# Nanobody variants against a DUF2187 domain-containing protein

The target is a DUF2187 domain-containing protein from Bacilli.

Target sequence: MAFQPHEKEVSEFVAARYIGEWISFTRNGVDVNGTIFKIMDNSVIVEISPEDAKEIGAASNMTVISHKKYRIIEA

Starting nanobody, numbered sequentially along the chain: ELQLVESGGGLVQAGGSLTVSCAASGDTFDIKDMGWSRQAPGKERELVAEIWHGGSLSYADTVKGRFTISRDNAKNTLYLQMNSLKPEDTAMYYCAALVHRGGRLYQHWGQGTQVTVSG

In silico complex, binder last:
Amino acid sequence: MAFQPHEKEVSEFVAARYIGEWISFTRNGVDVNGTIFKIMDNSVIVEISPEDAKEIGAASNMTVISHKKYRIIEA
Amino acid sequence: ELQLVESGGGLVQAGGSLTVSCAASGDTFDIKDMGWSRQAPGKERELVAEIWHGGSLSYADTVKGRFTISRDNAKNTLYLQMNSLKPEDTAMYYCAALVHRGGRLYQHWGQGTQVTVSG
């Protein structure tokens, strides 16, 4: 998978993340974007729009995603 | 092509107010979300406020109750009204937009406008 780097590379990837950073991921076949709310060892809590939360069936506009399953949005 | 140009920064006393603006021009129909981020020297960039394409708003806890984000679609301009300013609000303020183009999502950033709070 494109988001399954070697363990050292995952640590460098995570170290570069910051609160408020825009990211994207796919959930239930839906492309979703959001901003990093909290960085944890294996995942981030990301804030998404209320509209996207409803579309993916999330209970709230805060959802958890593994560091291996999201990507940084290109400039 | 989309262009974002910030303005309205300056020097202000603690407790004061300031509004910064972001004029969007070019391919503005492609804009999905817009927001403001800030970065002080030696610190990481911090998301300050965001307007999602559905119109919902989000604020960082550090500015909630003091800052108001708004957008004037007729002028393609994003605003950040900053009240009760503190020295820790001193930063370069950047306008940003998420753009949906060709089935892909891109981020665009302005050059920034400096806000300095003394006091």
């Amino acid at each position: 998978m494109a988001f399954q780097p070697h363990e050292k590379e995952v640590s460098e990837f995570v170290a570069a993340r910051y609160i408020g950073e825009w990211i994207s991921f796919t959930r239930n076949g839906v492309d979703v974007n959001g901003t990093i709310f909290k960085i944890m060892d294996n995942s981030v809590i990301v804030e998404i729009s209320p509209e996207d939360a409803k579309e993916i069936g999330a209970a709230s506009n805060m959802t958890v995603i593994s560091h291996k399953k999201y990507r940084i949005i290109e400039a | 092509e989309l262009q974002l140009v910030e303005s309205g920064g300056g020097l202000v006393q603690a407790g004061g107010s300031l509004t910064v603006s972001c004029a969007a021009s070019g391919d503005t129909f492609d804009i999905k979300d817009m927001g403001w981020s800030r970065q002080a020297p030696g610190k990481e960039r911090e998301l300050v406020a965001e307007i999602w394409h559905g119109g919902s708003l989000s604020y960082a806890d550090t500015v909630k109750g003091r800052f108001t984000i708004s957008r004037d679609n007729a002028k393609n301009t994003l605003y950040l009204q900053m009240n009760s300013l503190k020295p820790e609000d001193t930063a370069m303020y950047y306008c940003a937009a998420l753009v949906h183009r060709g089935g892909r999502l891109y981020q665009h950033w302005g050059q920034g406008t400096q806000v300095t709070v003394s006091g």

Every structure and binding effect described here is computed rather than measured.

## Round 1

The binder takes two swaps, H to S at position 53 in CDR2 and Y to H at position 106 in CDR3. H53 only grazes target D52, and Y106 brushes target I73, E74 and A75. Together the changes sharply decrease predicted affinity, so the starting design remains the baseline. No reliable complex emerges, and the loss of such faint contacts does not explain why.

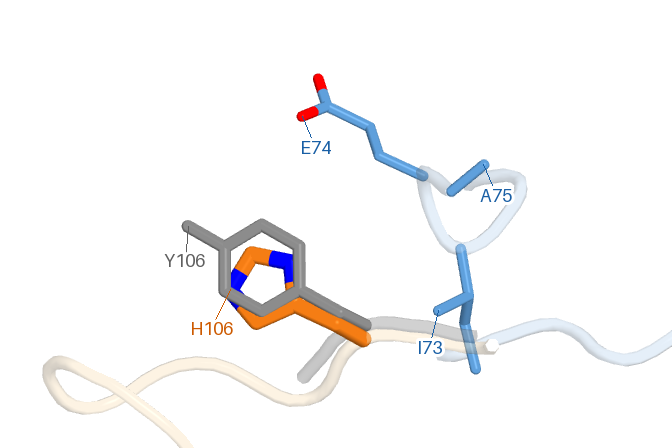
Y to H at position 106, overlaid on the earlier pose near target I73, E74 and A75, with the old side chain gray, the new one orange and target residues blue. Throughout, dashed lines are the polar contacts of just the one model drawn; some don't hold up in repeat predictions, and the text doesn't count them.

## Round 2

Next come G to N at position 54, S to R at position 56 and A to Y at position 97. Binder S56 rests on target P50, while G54 and A97 skim target E51 and W22, respectively. The modelled interaction is far weaker than the baseline's, and the swaps are dropped. The variant cannot be placed with confidence; enlarging three small residues at once may cause crowding.

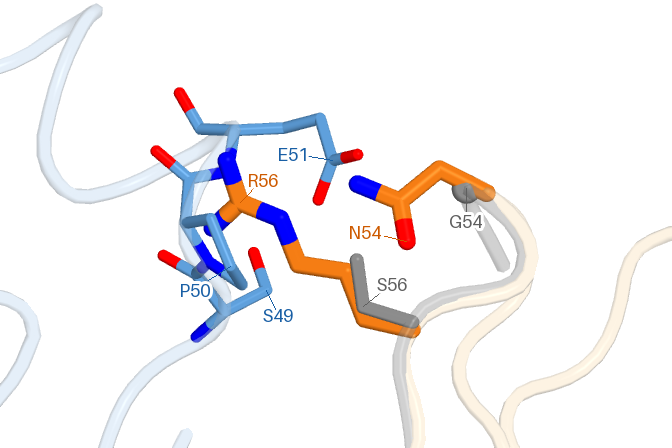
S to R at position 56 and G to N at position 54, overlaid on the earlier pose near target S49, P50 and E51.

## Round 3

The lone swap is S to M at position 56, where CDR2 meets target P50. Grafting it onto the baseline greatly loosens the predicted grip, so serine stays. With no dependable pose to inspect, I can only infer that methionine is too long for this spot.

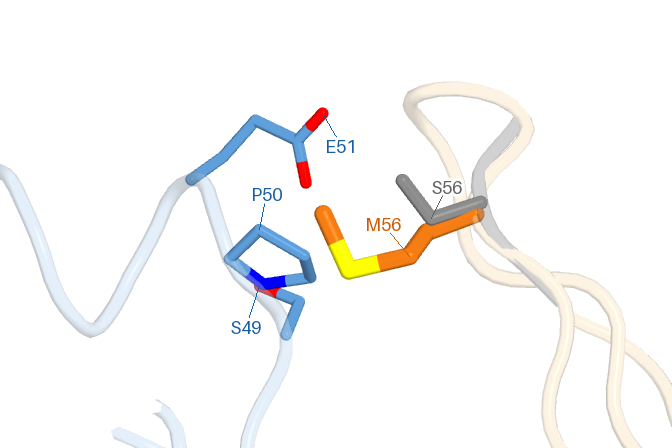
S to M at position 56, overlaid on the earlier pose near target S49, P50 and E51.

## Round 4

CDR2 takes E to K at position 50, H to S at position 53 and L to T at position 57. Binder E50 lies against target W22 and hydrogen-bonds to it, H53 grazes target D52, and L57 has no lasting contact. The set produces tighter predicted binding and becomes the baseline.

K50 lies against target W22 and T35 and hydrogen-bonds to T35, while S53 and T57 have no steady partners. Binder D33 gains contact with target W22 as A96 loses it. Lysine is a plausible contributor, replacing a negative charge near target E47 with a positive one, but this round does not isolate it.

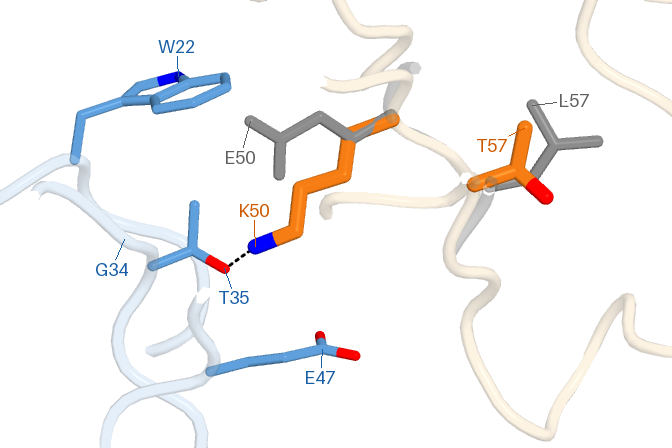
E to K at position 50 and L to T at position 57, with target W22, G34, T35 and E47.

## Round 5

The swaps are W to P at position 52, L to I at position 98 and Y to F at position 106. Binder W52 covers target E47, I48 and S49, L98 touches target W22, N33 and I73, and Y106 brushes the target's C-terminus. The variant is predicted to bind like the baseline, which stays.

P52 touches only target S49, I98 keeps leucine's partners, and F106 settles on target E74. Gains elsewhere, including a salt bridge from binder K32 to target D52, may offset the missing tryptophan.

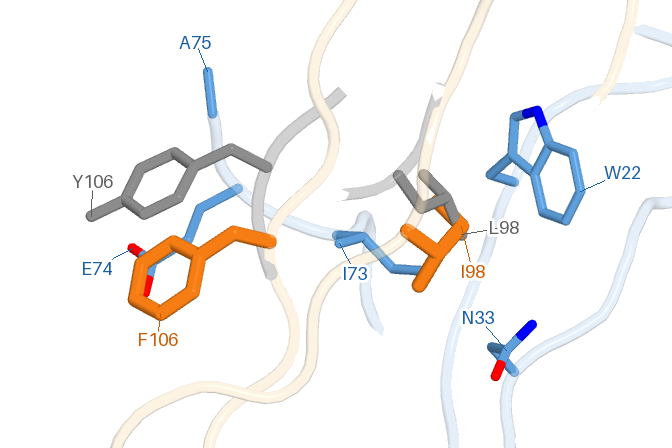
L to I at position 98 and Y to F at position 106, with target W22, N33, I73, E74 and A75.

## Round 6

S to I at position 58 replaces a CDR2 serine that hydrogen-bonds to target E47. The change greatly decreases predicted affinity and is not kept. I58 touches E47 without bonding to it, and binder K50 loses its hydrogen bond to target T35. A branched hydrocarbon probably sits poorly against that carboxylate.

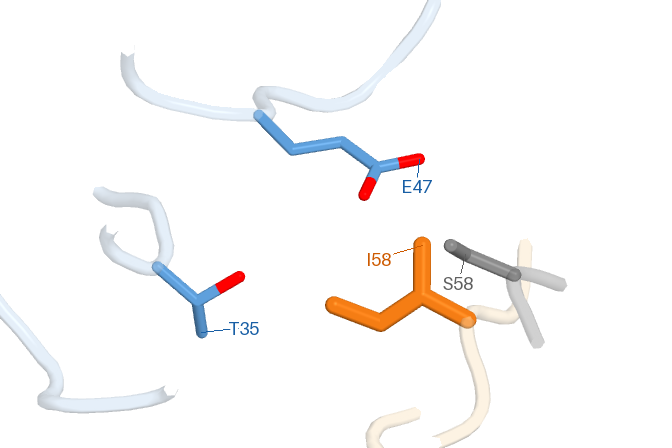
S to I at position 58, with target T35 and E47.

## Round 7

This round combines D to N at position 33, W to F at position 52 and S to R at position 58. In CDR1, D33 touches target W22 and hydrogen-bonds to target N33; binder W52 and S58 hold the target's E47 to S49 stretch. The computed interaction is far weaker, and the baseline stands. The binder adopts a different pose in which none of the new residues makes steady contact, so blame cannot be apportioned.

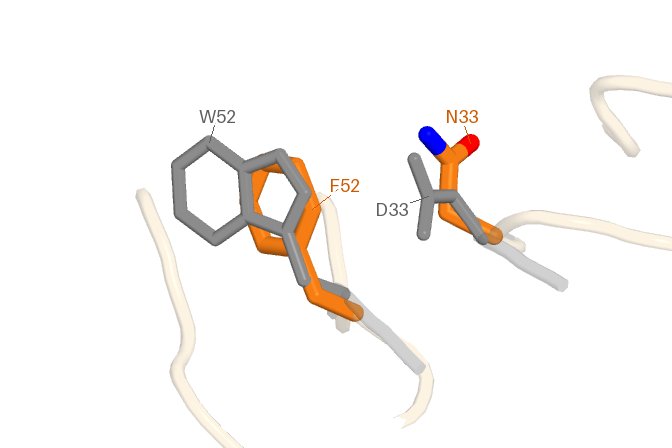
W to F at position 52 and D to N at position 33, with the old binder overlaid on the new pose and no target residue close enough to draw.

## Round 8

D to N at position 33 now comes alone, at the contact with target W22 and N33. Adding it to the baseline loosens the predicted grip, so aspartate stays. The asparagine still hydrogen-bonds to target N33 but leaves W22, suggesting that aspartate's charge or exact geometry matters beyond that bond.

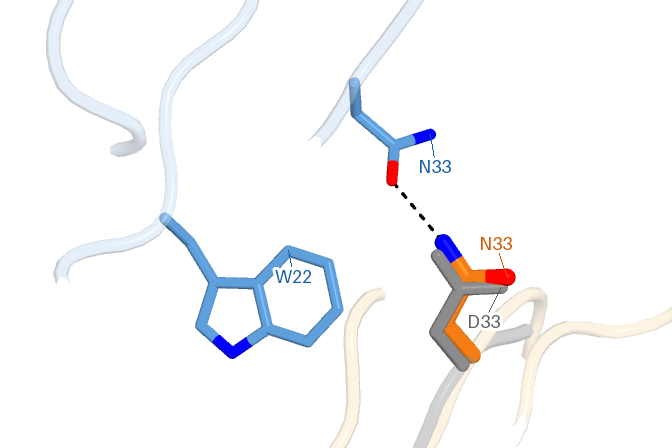
D to N at position 33, with target W22 and N33.

## Round 9

Here we have W to P at position 52, S to F at position 58 and Y to F at position 106. The old CDR2 residues engage target E47 to S49, while Y106 brushes the target's tail. Predicted binding is about equivalent, and the baseline is retained.

P52 makes no steady contact, but F58 reaches target F37, E47 and M62, and F106 meets target E74. The wider hydrophobic contact of F58, which isoleucine lacks, may compensate for what is lost.

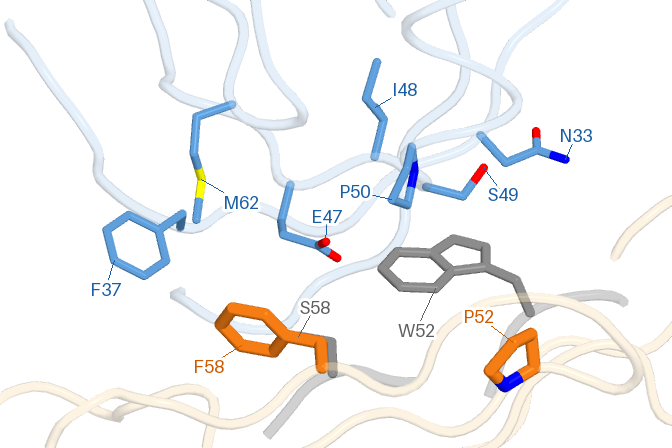
S to F at position 58 and W to P at position 52, with target N33, F37, E47, I48, S49, P50 and M62.

## Round 10

The binder takes K to E at position 50, W to F at position 52 and L to A at position 105. K50 engages target W22 and T35, W52 covers target E47 to S49, and L105 in CDR3 touches target N33 and I73. This variant is predicted to bind far worse than the baseline and is set aside.

E50 hydrogen-bonds to target W22 in place of T35, F52 loses target E47, and A105 keeps only target I73. Thinner packing and an added negative charge could both contribute.

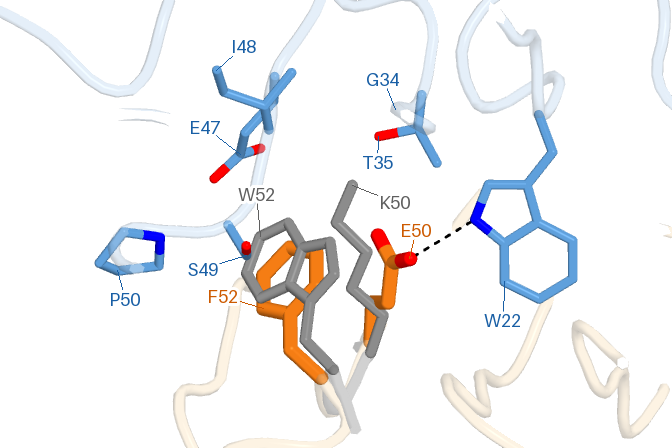
K to E at position 50 and W to F at position 52, with target W22, G34, T35 and E47 through P50.

## Round 11

D to N at position 30 alters a CDR1 residue with no stable target contact. The change increases predicted affinity and joins the baseline. N30 has no steady partner either, and binder K50 stops packing against target W22, so the contacts do not explain the gain. Removing a negative charge might ease long-range repulsion from this acidic site.

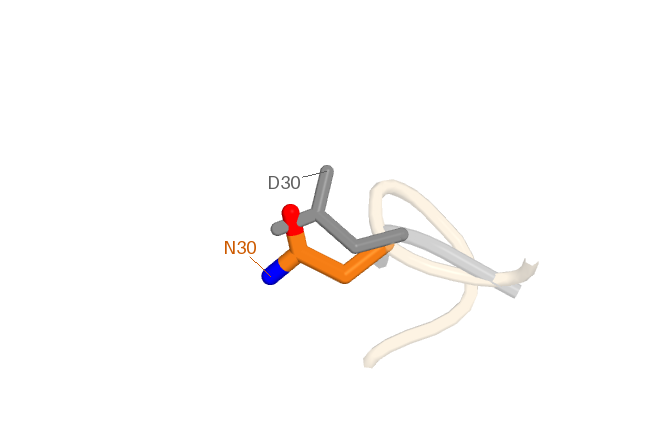
D to N at position 30, with no target residue close enough to draw.

## Round 12

S to R at position 56 is tried by itself, at the contact with target P50. The binder forms a far weaker modelled interaction than the baseline, so serine remains. R56 still touches P50, but binder K32 loses its hydrogen bond to target N33, and K50 loses a salt bridge that the baseline makes with target E47. The extra bulk may nudge the binder out of register.

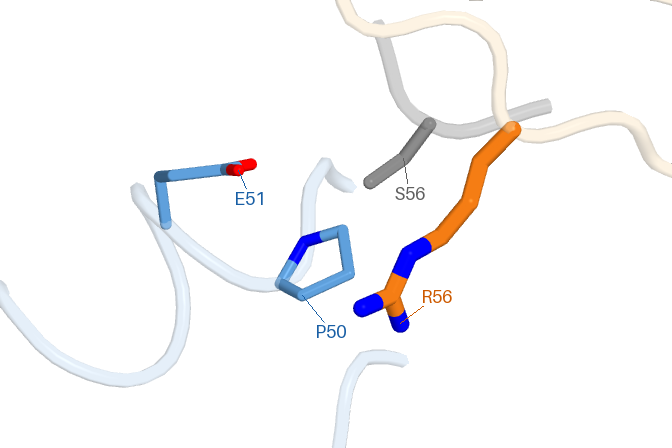
S to R at position 56, with target P50 and E51.

## Round 13

S to H at position 56 puts a ring where serine meets target P50. Grafting it on loosens the predicted grip, and the baseline holds. H56 keeps the P50 contact, but the same two interactions disappear as with arginine, along with the hydrogen bond from binder K50 to target T35. Methionine, arginine and histidine all point to limited room here.

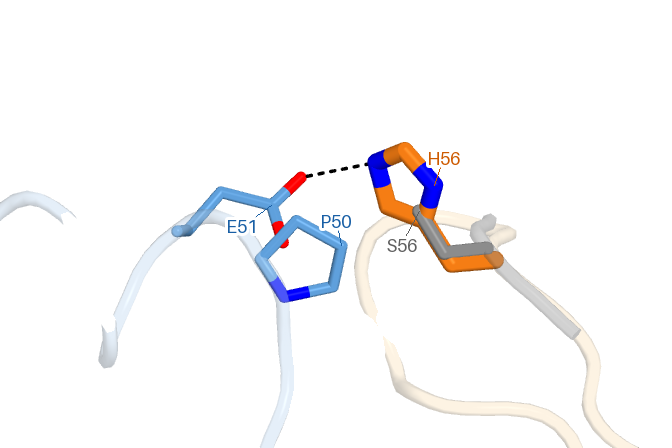
S to H at position 56, with target P50 and E51.

## Round 14

K to E at position 50 is paired with S to R at position 58. Binder K50 hydrogen-bonds to target T35 and forms a salt bridge with target E47, which also accepts a hydrogen bond from S58. The pair produces roughly equivalent predicted binding and is not carried forward.

E50 bonds to target W22, while R58 takes over the salt bridge. This suggests that a positive partner for E47 can come from either position.

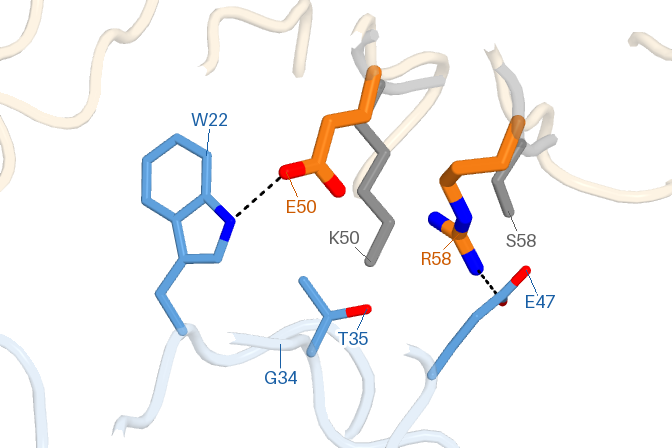
K to E at position 50 and S to R at position 58, with target W22, G34, T35 and E47.

## Round 15

The swaps are K to R at position 32, D to R at position 33 and S to D at position 56. Both old CDR1 residues hydrogen-bond to target N33, and S56 rests on target P50. The variant is expected to bind far worse than the baseline and is dropped. It has no trustworthy pose, though positions 33 and 56 are each sensitive when changed alone.

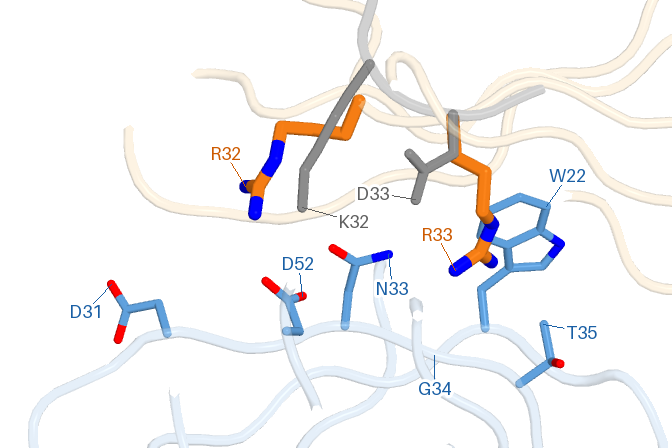
D to R at position 33 and K to R at position 32, overlaid on the earlier pose near target W22, D31, N33, G34, T35 and D52.

## Round 16

K to Y at position 32 accompanies G to R at position 54. Binder K32 hydrogen-bonds to target N33, while G54 in CDR2 just reaches target E51. The changes increase predicted affinity, and both enter the baseline.

Y32 makes no lasting contact, but R54 lies along target E51 and forms salt bridges with D52 and E55 on the same helix. Binder W52 gains contact with target W22 and a hydrogen bond to the target N33 backbone, while framework L47 leaves target G20 and T35. Charge pairing with the acidic helix is the likeliest reason, although neither swap is tested alone.

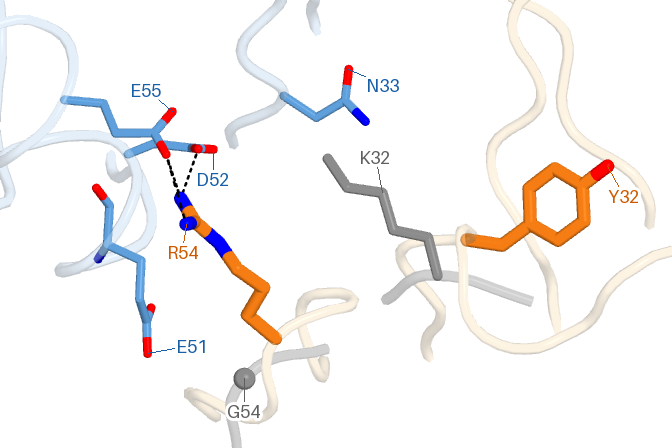
G to R at position 54 and K to Y at position 32, with target N33, E51, D52 and E55.

## Round 17

D to S at position 33 shortens a side chain that hydrogen-bonds to target N33. The predicted interaction is far weaker than the baseline's, so aspartate is retained. S33 touches target W22 but makes no such bond, probably for lack of reach, and like asparagine it gives up the charge.

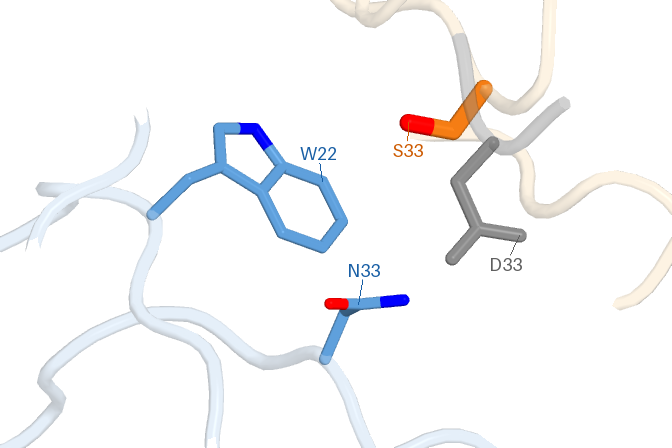
D to S at position 33, with target W22 and N33.

## Round 18

The binder takes D to Y at position 33, S to K at position 58 and L to E at position 98. D33 and S58 hydrogen-bond to target N33 and E47, respectively, and L98 sits against target W22 and N33. Grafting these on greatly loosens the predicted grip, leaving the baseline in place. No convincing complex forms. Losing the aspartate and putting a carboxylate against target W22 are both plausible costs.

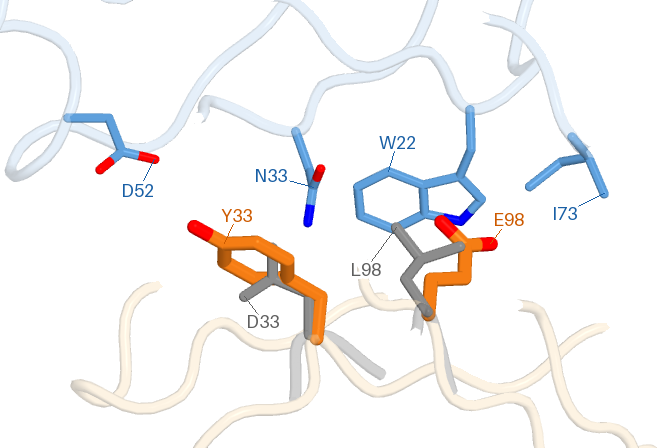
D to Y at position 33 and L to E at position 98, overlaid on the earlier pose near target W22, N33, D52 and I73.

## Round 19

S to G at position 53 comes with H to W at position 100. Binder S53 has no steady partner, while H100 in CDR3 hydrogen-bonds to target N33. The pair produces looser predicted binding and is not kept.

G53 also lacks a partner, and W100 merely grazes target D31. Binder W52 loses its bond to the target N33 backbone, and R54 its salt bridge to target D52. The larger ring or a more flexible CDR2 could be responsible.

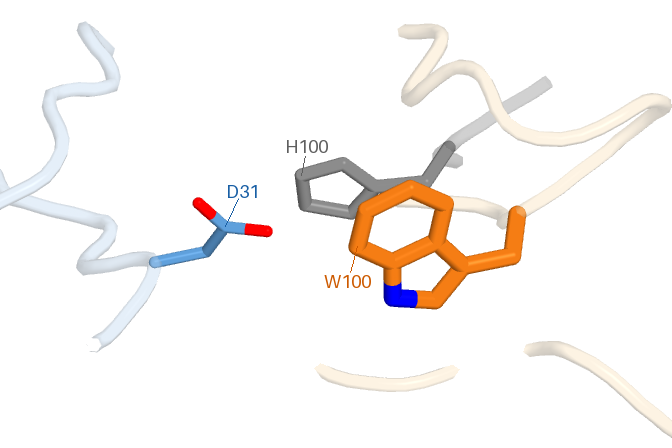
H to W at position 100 near target D31, with the old binder overlaid on the new pose.

## The best design and what the target favors

The round 16 design ranks highest, with far better predicted binding than the start. It differs by carrying N30, Y32, K50, S53, R54 and T57.

Final sequence: ELQLVESGGGLVQAGGSLTVSCAASGDTFNIYDMGWSRQAPGKERELVAKIWSRGSTSYADTVKGRFTISRDNAKNTLYLQMNSLKPEDTAMYYCAALVHRGGRLYQHWGQGTQVTVSG

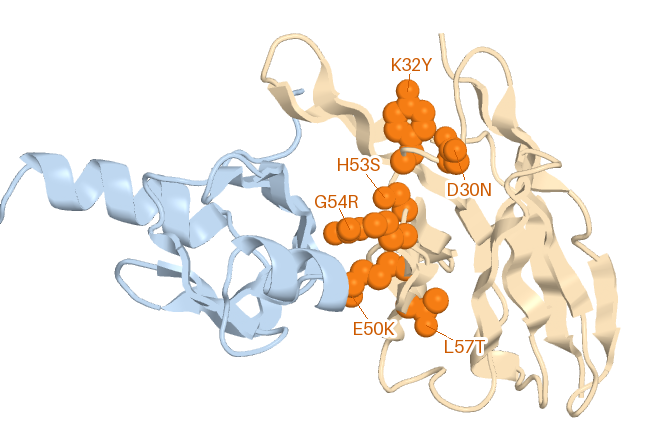
The whole final complex, with the target pale blue, the binder pale orange and side chains that differ from the start as orange spheres.

The predictions favor positive charge facing the target's acidic residues: binder K50 beside target T35 and E47, and R54 against target E51, D52 and E55, though both arrive with other swaps. They also prefer neutral asparagine to aspartate at position 30.

Around target N33, they favor hydrogen bonds from binder D33 and, less certainly, H100. A small serine suits position 56 against target P50, and another at 58 bonds to target E47; phenylalanine or arginine at 58 is tolerated in particular combinations. Binder W52 and L98 pack against target W22, and L105 against target I23, I72 and I73, with neighboring CDR3 residues along the target's tail. These three positions appear to suit hydrophobic side chains, although tryptophan at 52 is replaceable in some backgrounds.

The predictions argue against replacing binder D33, enlarging S56, putting isoleucine at 58 or, more tentatively, leaving target E47 without a positive partner.